A phenylalanine just a few residues into the target's chain stands out at this site, one of a cluster of aromatic rings on a short helical stretch. The target is a PABS domain-containing protein from Candidatus Gottesmanbacteria, possibly a single domain of it, and the binder is a 63-residue minibinder. All structures and binding effects here are computed, and none was measured.

Target sequence: MNFFSQFSSRYSDSYKSKINKQIKIVKNLMGKIVYVDGAEQTGGTITGMWKKALNKLPKTNLPAEASAKAGGQRPSALLLGLGGGDVVRLISKKYPRIKITAVEIDPVMIEVAKKYFNLERSANLSIIKNDAAVFLKKNKKKFDFIIVDLFIGRFNPQNFRRRPFLLSLKKSLTSHGLALYNSHYDQEKREEFAEFYKICRQVFPVSGIIIKYRFSRILHLAVRP

Starting binder: SDEEAFEAFLAEAQELLDQGRLDELKRLMKRFARKYPQYDYTVYYMWDMLFGDTDEFDKKDDD

Computed backbone of the complex, before any changes:
Amino acid sequence: MNFFSQFSSRYSDSYKSKINKQIKIVKNLMGKIVYVDGAEQTGGTITGMWKKALNKLPKTNLPAEASAKAGGQRPSALLLGLGGGDVVRLISKKYPRIKITAVEIDPVMIEVAKKYFNLERSANLSIIKNDAAVFLKKNKKKFDFIIVDLFIGRFNPQNFRRRPFLLSLKKSLTSHGLALYNSHYDQEKREEFAEFYKICRQVFPVSGIIIKYRFSRILHLAVRP
Amino acid sequence: SDEEAFEAFLAEAQELLDQGRLDELKRLMKRFARKYPQYDYTVYYMWDMLFGDTDEFDKKDDD
């Protein structure tokens, strides 16, 4: 097999969305990839990035350990931004008993995720159609594990990078919970990320960068070590 | 369309690779990623698999 032929499209489907404009699903020999307005959202290299991030988490069964201390309750995860949903599969594989709530504003993205990524076979997944900031502001539940993957194209909308959103995120974590935040990163505007990370360090007692990817930084954010 | 350009890029890149014309391949990959930013991540991944020197890929030719 030729090296470059593995990236050739075997098929593609397109959907229009009022929120994400064009959603395109491409299948090649590497798997299924979701593009939103030309930016890779899930599948392909983005799945690899998340797999690396999850593998760097402590070996402790933090979600399962929190469940044991709470009298056997199953650990809970919140996924902000569904993006086609391959991250759901990765989380479920790492934490088989975890309950996942996914929040996605775009109903077309929800249908794409169900159709192409077999999310209806993901037991213990609930999908909520909502704006992530609105959801967190009204949320009274706490989660052991939160993934923030909120993009329009290549960028996080700015409201998800500001202190009010980050405070709502912190309030939604259990005392031993942790969040992984996928921040966009612009190599030509490095100070933009530095300012965002400074706010993260002010809001979260525990913060660090666990993955450095070309256009992304995945942050580990927690209340307690 | 951008998809047609990508398929054409794959074919041209494969020909250069098969012929051992690696400097030309690297220039093609950088130019394509710059012209079609939606494919930058994918081309970066190809570069890393083929060459491993991602610092070279990140350098702009004008630098």
């Amino acid at each position: 097999m030729n090296f470059f032929s593995q990236f050739s499209s075997r098929y593609s489907d397109s959907y229009k969305s009022k929120i994400n404009k064009q959603i395109k699903i491409v299948k090649n020999l590497m798997g299924k990839i979701v593009y939103v307005d030309g930016a890779e959202q899930t599948g392909g290299t983005i799945t690899g990035m998340w797999k690396k991030a999850l593998n760097k988490l402590p070996k402790t069964n933090l979600p399962a350990e929190a469940s044991a201390k709470a009298g056997g309750q199953r650990p809970s995860a919140l996924l902000l931004g569904l993006g086609g949903g391959d991250v759901v599969r990765l989380i479920s594989k790492k934490y088989p008993r975890i309950k996942i709530t996914a929040v996605e504003i775009d109903p077309v993205m929800i249908e794409v995720a169900k159709k192409y990524f077999n999310l209806e076979r993901s037991a213990n997944l609930s999908i909520i159609k909502n704006d992530a900031a609105v959801f967190l502001k009204k949320n009274k539940k706490k989660f052991d594990f939160i993934i923030v993957d909120l993009f329009i194209g290549r960028f996080n909308p700015q409201n998800f990078r500001r202190r009010p959103f980050l405070l709502s995120l912190k309030k939604s974590l259990t005392s031993h919970g942790l969040a992984l935040y996928n921040s966009h990163y612009d190599q030509e505007k490095r100070e933009e990320f530095a300012e965002f990370y400074k706010i993260c360090r002010q809001v979260f007692p525990v913060s660090g960068i666990i993955i450095k990817y070309r256009f992304s930084r995945i942050l580990h954010l927690a209340v307690r070590p | 369309s951008d998809e047609e350009a990508f398929e054409a890029f794959l074919a041209e890149a494969q020909e250069l690779l098969d012929q051992g014309r690696l400097d030309e391949l690297k220039r093609l990959m950088k130019r394509f990623a710059r012209k079609y930013p939606q494919y930058d991540y994918t081309v970066y991944y190809m570069w890393d698999m083929l060459f491993g020197d991602t610092d070279e890929f990140d350098k702009k030719d004008d630098d």

That phenylalanine is the target's Phe4, which, with Phe3 and Phe7, faces the binder's first and third helices. The third helix also reaches the target's Tyr213, Arg214 and Phe215. Every edit is in the binder, and each mutant is compared with the parent sequence, meaning the best design so far.

What happens with methionine in place of Glu3 and alanine in place of Leu10? The modelled interaction gets weaker, so the starting design remains the parent sequence. Both positions lie in the first helix. Glu3 forms a salt bridge with the target's Lys24, whereas uncharged methionine finds no steady partner. Leu10 rests against the target's Phe4, Phe7 and Ser8, but the short alanine reaches only Phe4. Either edit could be responsible.

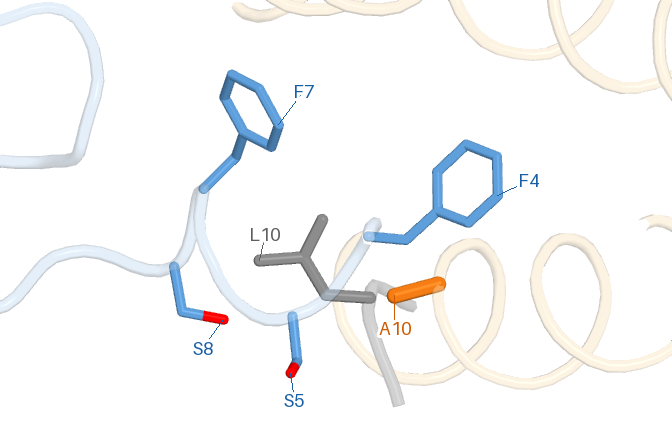
Alanine in place of Leu10 near the target's Phe4, Phe7 and Ser8, with the old side chain gray, the new one orange and target residues blue. Here and below, any dashes link polar atoms that lie close in one sampled model; some don't hold up in repeat predictions, and the text doesn't count them.

How does leucine in place of Tyr41 fare? It brings a predicted gain, and the mutant becomes the parent sequence. In the third helix, tyrosine lies against the target's Ile46, Tyr213 and Phe215. Leucine keeps Phe215 and trades the others for Arg214. A smaller, nonpolar side chain may settle more easily between that ring and the arginine's hydrocarbon stem.

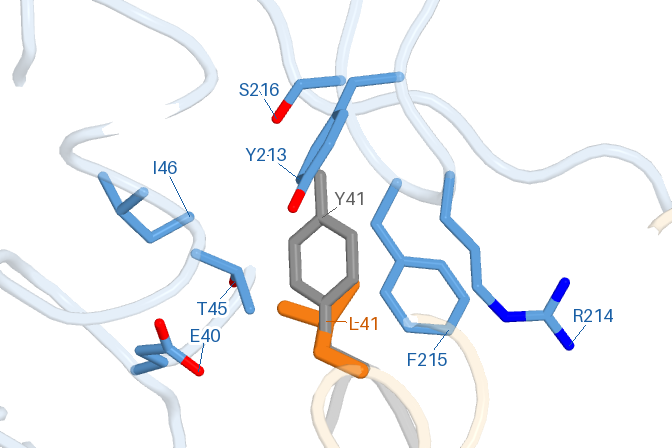
Leucine in place of Tyr41, with the target's Ile46, Tyr213, Arg214 and Phe215.

What about aspartate in place of Glu3 with proline in place of Met46? The predicted loss is large, and the mutant is dropped. It has no reliable docked position, so its contacts are unknown. In the parent sequence, Met46 extends from the third helix to the target's Phe3, Phe4 and Phe7. Proline lacks that reach and tends to break helices, though the shortened acid at position 3 may contribute.

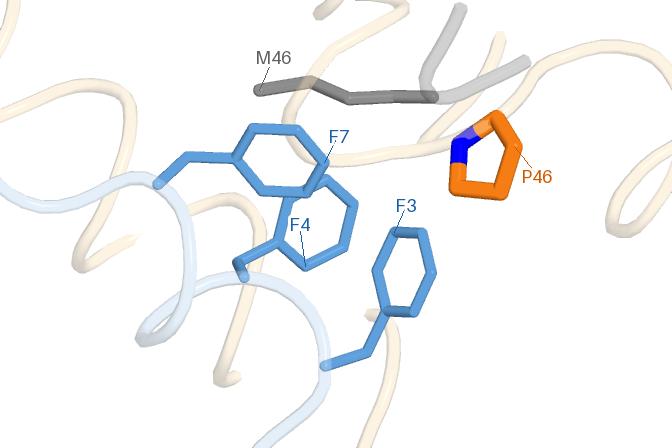
Proline in place of Met46, laid onto the earlier pose beside the target's Phe3, Phe4 and Phe7.

What comes of methionine in place of Leu10 and asparagine in place of Met46? The pair is predicted to be very harmful and is not kept. The binder cannot be placed with confidence. Both original residues touch the target's Phe4 and Phe7. Methionine preserves leucine's greasy character, so the polar asparagine, ill suited to aromatic rings, is the likelier but unproven cause.

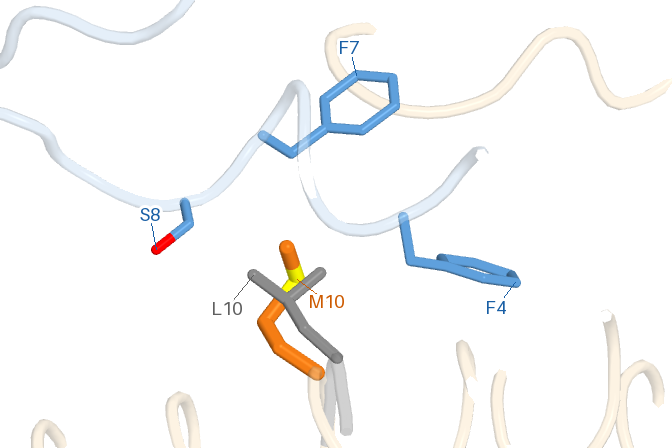
Methionine in place of Leu10, overlaid on the earlier pose with the target's Phe4, Phe7 and Ser8.

And serine in place of Met46, together with tyrosine in place of Phe57? The modelled interaction gets much weaker, with no trustworthy pose, and the parent sequence stays. Serine is probably too small and polar to cover the target's phenylalanines. The other edit adds a hydroxyl to a loop residue that leans on the target's Arg214, and its share is unknown.

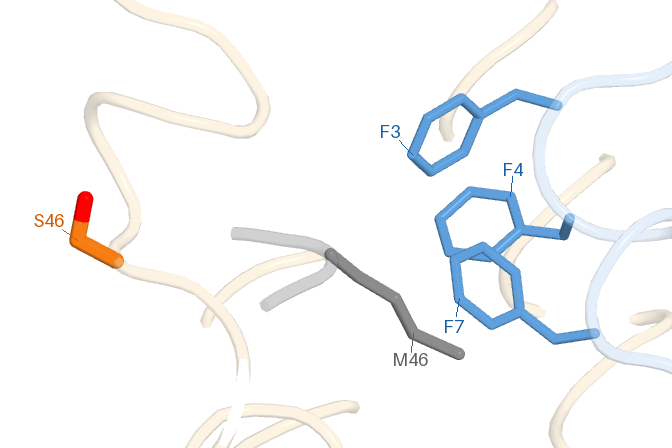
Serine in place of Met46, superimposed on the earlier pose by the target's Phe3, Phe4 and Phe7.

What follows from glutamine in place of Glu7 and serine in place of Tyr44? They are predicted to diminish binding sharply and are set aside. The mutant's placement is uncertain. Glu7, in the first helix, hydrogen-bonds to the target's Ser8 and the backbone of Ser9, and a neutral amide may accept those bonds less well. Serine, in the third helix, removes a ring that lies against the target's Arg214.

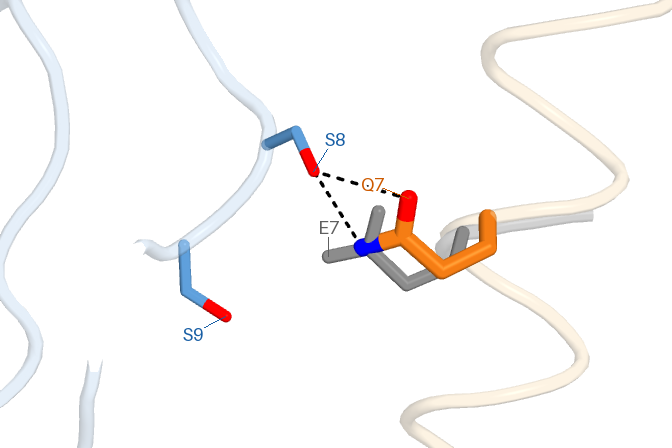
Glutamine in place of Glu7, shown with the target's Ser8 and Ser9.

How does the binder take lysine in place of Glu3 and valine in place of Leu50? A large predicted loss rules this mutant out. Lysine gives up the salt bridge to the target's like-charged Lys24 and only grazes Ser9. In the third helix, Leu50 touches the target's Phe3 and Phe4, while the shorter valine keeps just Phe3. The binder's Met29 and Met46 also lose contacts there, suggesting a looser fit around the rings.

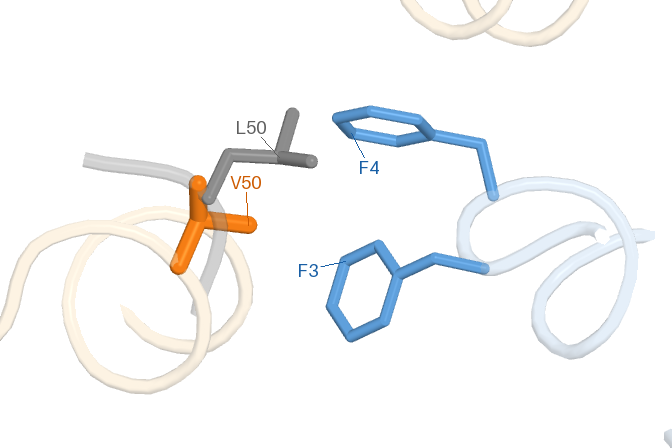
Valine in place of Leu50, next to the target's Phe3 and Phe4.

What does tyrosine in place of Leu41 do alongside phenylalanine in place of Trp47? The combination is predicted to be harmful, so leucine and tryptophan stay. Tyrosine regains the target's Ile46 and Tyr213 and adds a hydrogen bond to Ser216, but leaves Arg214. Position 47 has no steady target contact with either ring. The result agrees with the earlier preference for leucine, although replacing tryptophan could affect the binder's own fold.

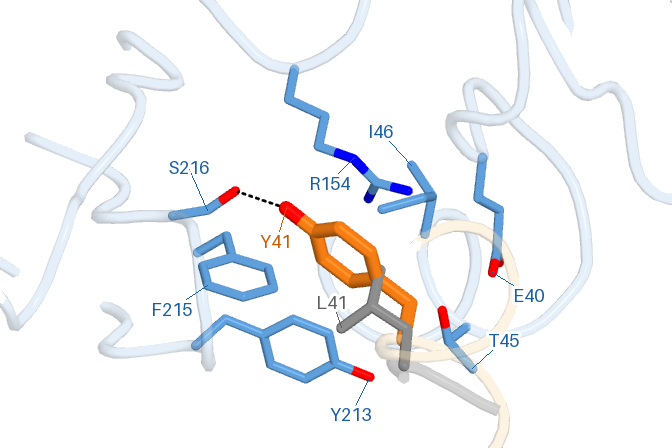
Tyrosine in place of Leu41 among the target's Ile46, Tyr213, Phe215 and Ser216.

What is the effect of aspartate in place of Glu3 and tyrosine in place of Glu7? The modelled interaction gets far weaker, and neither edit is retained. Aspartate still forms the salt bridge to the target's Lys24. Tyrosine rests on the target's Ser8 and Ser9 without glutamate's hydrogen bonds, and the binder's Met29 leaves the target's Phe4. The missing hydrogen bonds are a plausible explanation.

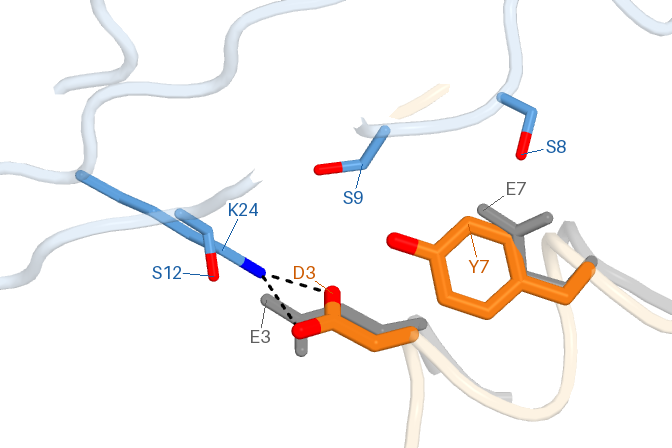
Tyrosine in place of Glu7 and aspartate in place of Glu3, with the target's Ser8, Ser9 and Lys24.

Where does methionine in place of Gln14 lead? It is predicted to be harmless but no real help, so the parent sequence stands. From the first helix, glutamine hydrogen-bonds to the backbone of the target's Phe3 and Phe4. Methionine loses those bonds, stays against Asn2 and Phe4, and reaches Ser5. New hydrogen bonds to the target's Asn2, from the binder's backbone and its Asp18, may compensate.

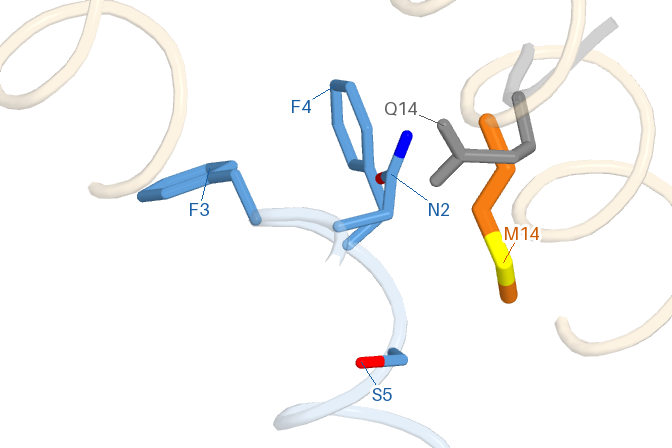
Methionine in place of Gln14, with the target's Asn2, Phe3, Phe4 and Ser5.

How about isoleucine in place of Gln14 with glutamate in place of Asp40? This is a predicted loss and is not carried forward. Isoleucine behaves much like methionine but misses the target's Ser5. In the third helix, glutamate keeps the salt bridge to the target's Arg214 and adds another to Arg154, though it no longer nestles against Arg214. These contacts do not clearly explain the decline.

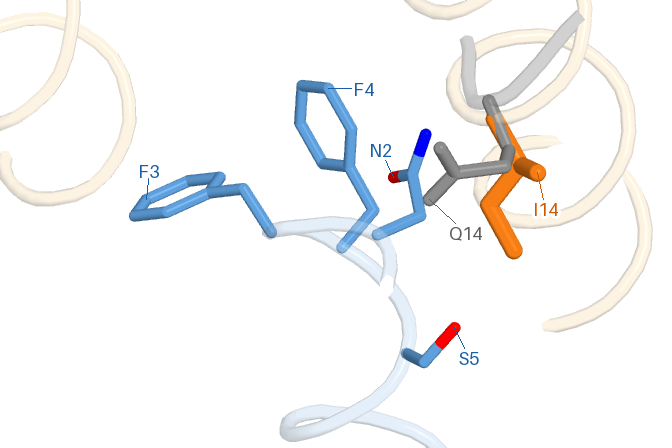
Isoleucine in place of Gln14, beside the target's Asn2, Phe4 and Ser5.

What results from tryptophan in place of Ala13 and isoleucine in place of Leu50? Predicted binding falls steeply, no dependable pose emerges, and the mutant is discarded. Both original residues touch the target's Phe4, from the first and third helices respectively. Tryptophan may crowd a space that fits alanine, while isoleucine branches nearer the backbone than leucine and may fit differently.

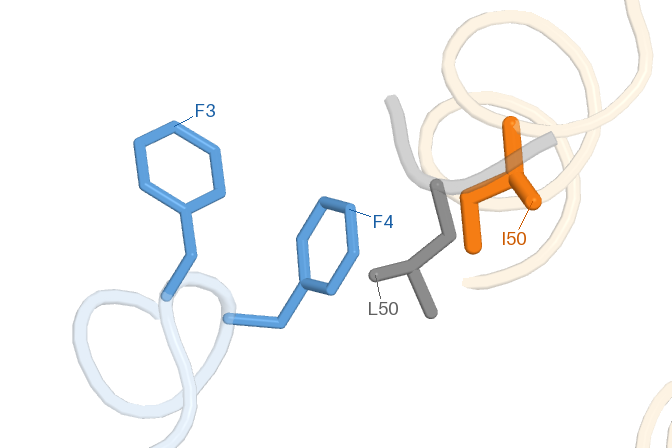
Isoleucine in place of Leu50, shown with the target's Phe3 and Phe4.

What changes with serine in place of Gln38 and glutamate in place of Asp48? The pair is predicted to boost binding, and both third-helix edits enter the parent sequence. Serine sits against the target's Gly38 just as glutamine does, and neither acid at position 48 holds a steady target contact. The contacts leave the gain unexplained, though glutamate generally suits a helix better than aspartate.

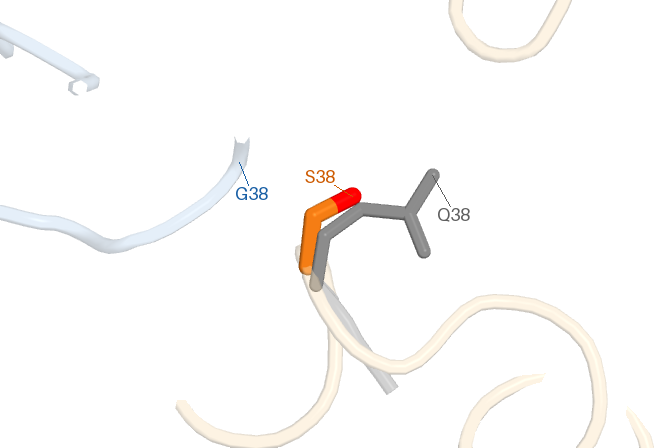
Serine in place of Gln38, next to the target's Gly38.

What do arginine in place of Glu3 and arginine in place of Glu7 produce? The predicted loss is severe, with no confident placement, and the glutamates stay. Arginine cannot form Glu3's salt bridge to the target's Lys24, and it is a hydrogen-bond donor where Glu7 is an acceptor for the Ser9 backbone. Repulsion from the target's positive charges may add to the cost.

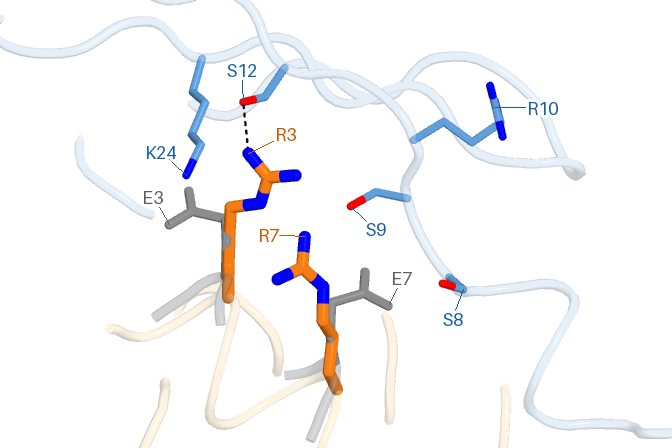
Arginine in place of both Glu3 and Glu7, near the target's Ser8, Ser9, Arg10 and Lys24.

What does alanine in place of Leu10 do by itself? It is predicted to be strongly harmful, so leucine is kept. Alanine holds on to the target's Phe4 but loses Phe7 and Ser8, and the binder's Glu7 loses its bond to the target's Ser9 backbone. The binder's Phe6 and Phe9 pick up contacts nearby, evidently too little to compensate. Leucine seems both to fill the space and to steady its neighbors.

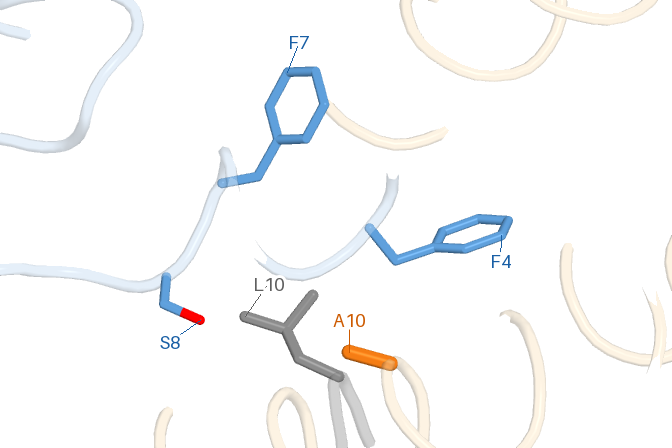
Alanine in place of Leu10, with the target's Phe4, Phe7 and Ser8.

How do glutamine in place of Tyr45 and aspartate in place of Glu56 turn out? The modelled interaction gets stronger, making this mutant the parent sequence. In the third helix, tyrosine touches the target's Phe7, Met30 and Thr45, while glutamine keeps only Thr45. Loop position 56 has no steady contact either way. Meanwhile the binder's Ser38 hydrogen-bonds to the target's Gly38 backbone, and its Tyr44 and Glu48 engage the target's Tyr213. Removing the ring may let the helix settle differently, but neither edit is tested alone.

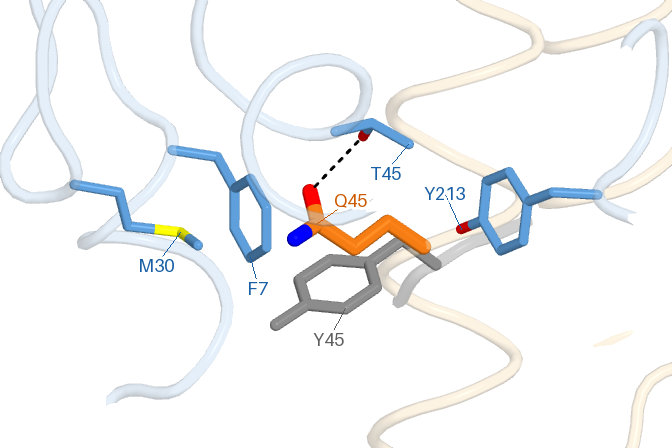
Glutamine in place of Tyr45, with the target's Phe7, Met30, Thr45 and Tyr213.

What happens with glutamate in place of Phe6 and glutamine in place of Leu17? A large loss is predicted, the pose is unreliable, and the mutant is rejected. In the first helix, Phe6 touches the target's Phe7, and Leu17 touches its Phe3 and Phe4. Both edits put polar groups against nonpolar rings, probably a poor match.

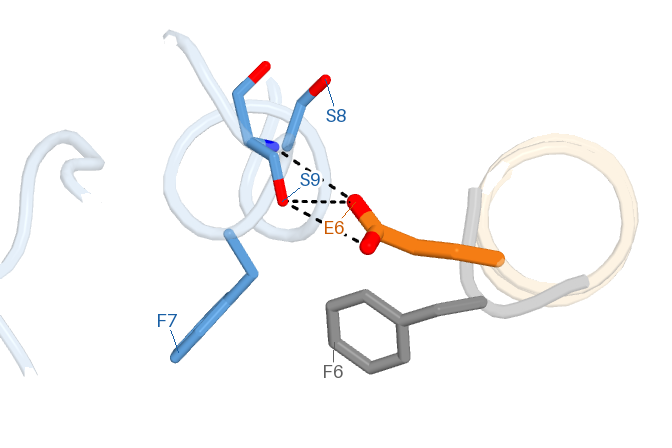
Glutamate in place of Phe6, near the target's Phe7, Ser8 and Ser9.

What about serine in place of Glu3 with phenylalanine in place of Tyr44? Predicted binding is about the same, and the parent sequence is unchanged. Serine replaces the salt bridge to the target's Lys24 with a hydrogen bond. Phenylalanine lies against the target's Tyr213 and Arg214 as tyrosine does, suggesting that the ring matters more than its hydroxyl.

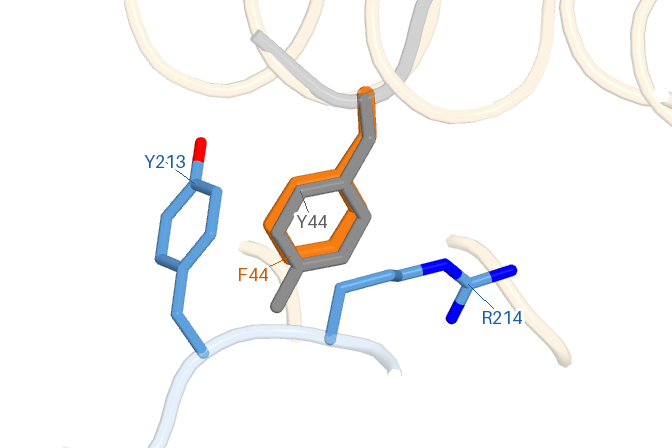
Phenylalanine in place of Tyr44, beside the target's Tyr213 and Arg214.

The best design overall carries Ser38, Leu41, Gln45, Glu48 and Asp56. It has a confidently modelled interface and is predicted to bind far better than the starting binder.

Final binder: SDEEAFEAFLAEAQELLDQGRLDELKRLMKRFARKYPSYDLTVYQMWEMLFGDTDDFDKKDDD

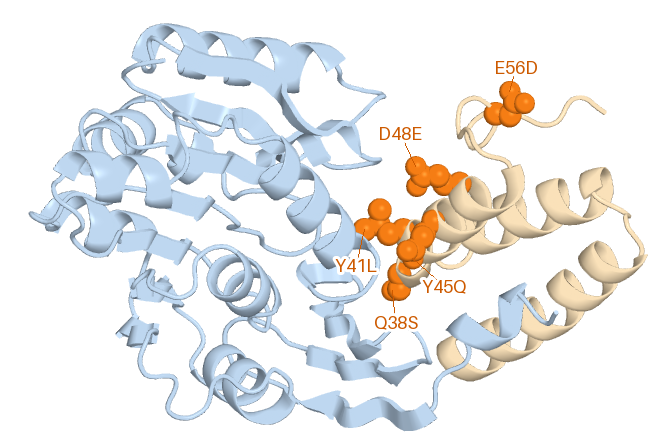
The whole final complex, with the target pale blue, the binder pale orange and side chains that differ from the start as orange spheres.

The predictions favor a nonpolar cradle for the target's Phe3, Phe4 and Phe7, built from the binder's Phe6, Leu10, Ala13, Leu17, Met46 and Leu50. Leu10 has the most direct evidence, since the other positions change only in paired edits. Beside this cradle, they favor glutamate at binder position 7 for the target's Ser8 and Ser9, and glutamate or perhaps serine at position 3 for Lys24. Position 14 accepts glutamine or methionine.

Around the target's Tyr213, Arg214 and Phe215, the favored binder has aspartate at position 40, leucine at 41, an aromatic ring at 44 and glutamate at 48, with smaller polar residues at 38 and 45. The predictions argue against shortened or polar side chains in the cradle, proline at 46, bulk at 13, and positive charge facing the target's Lys24.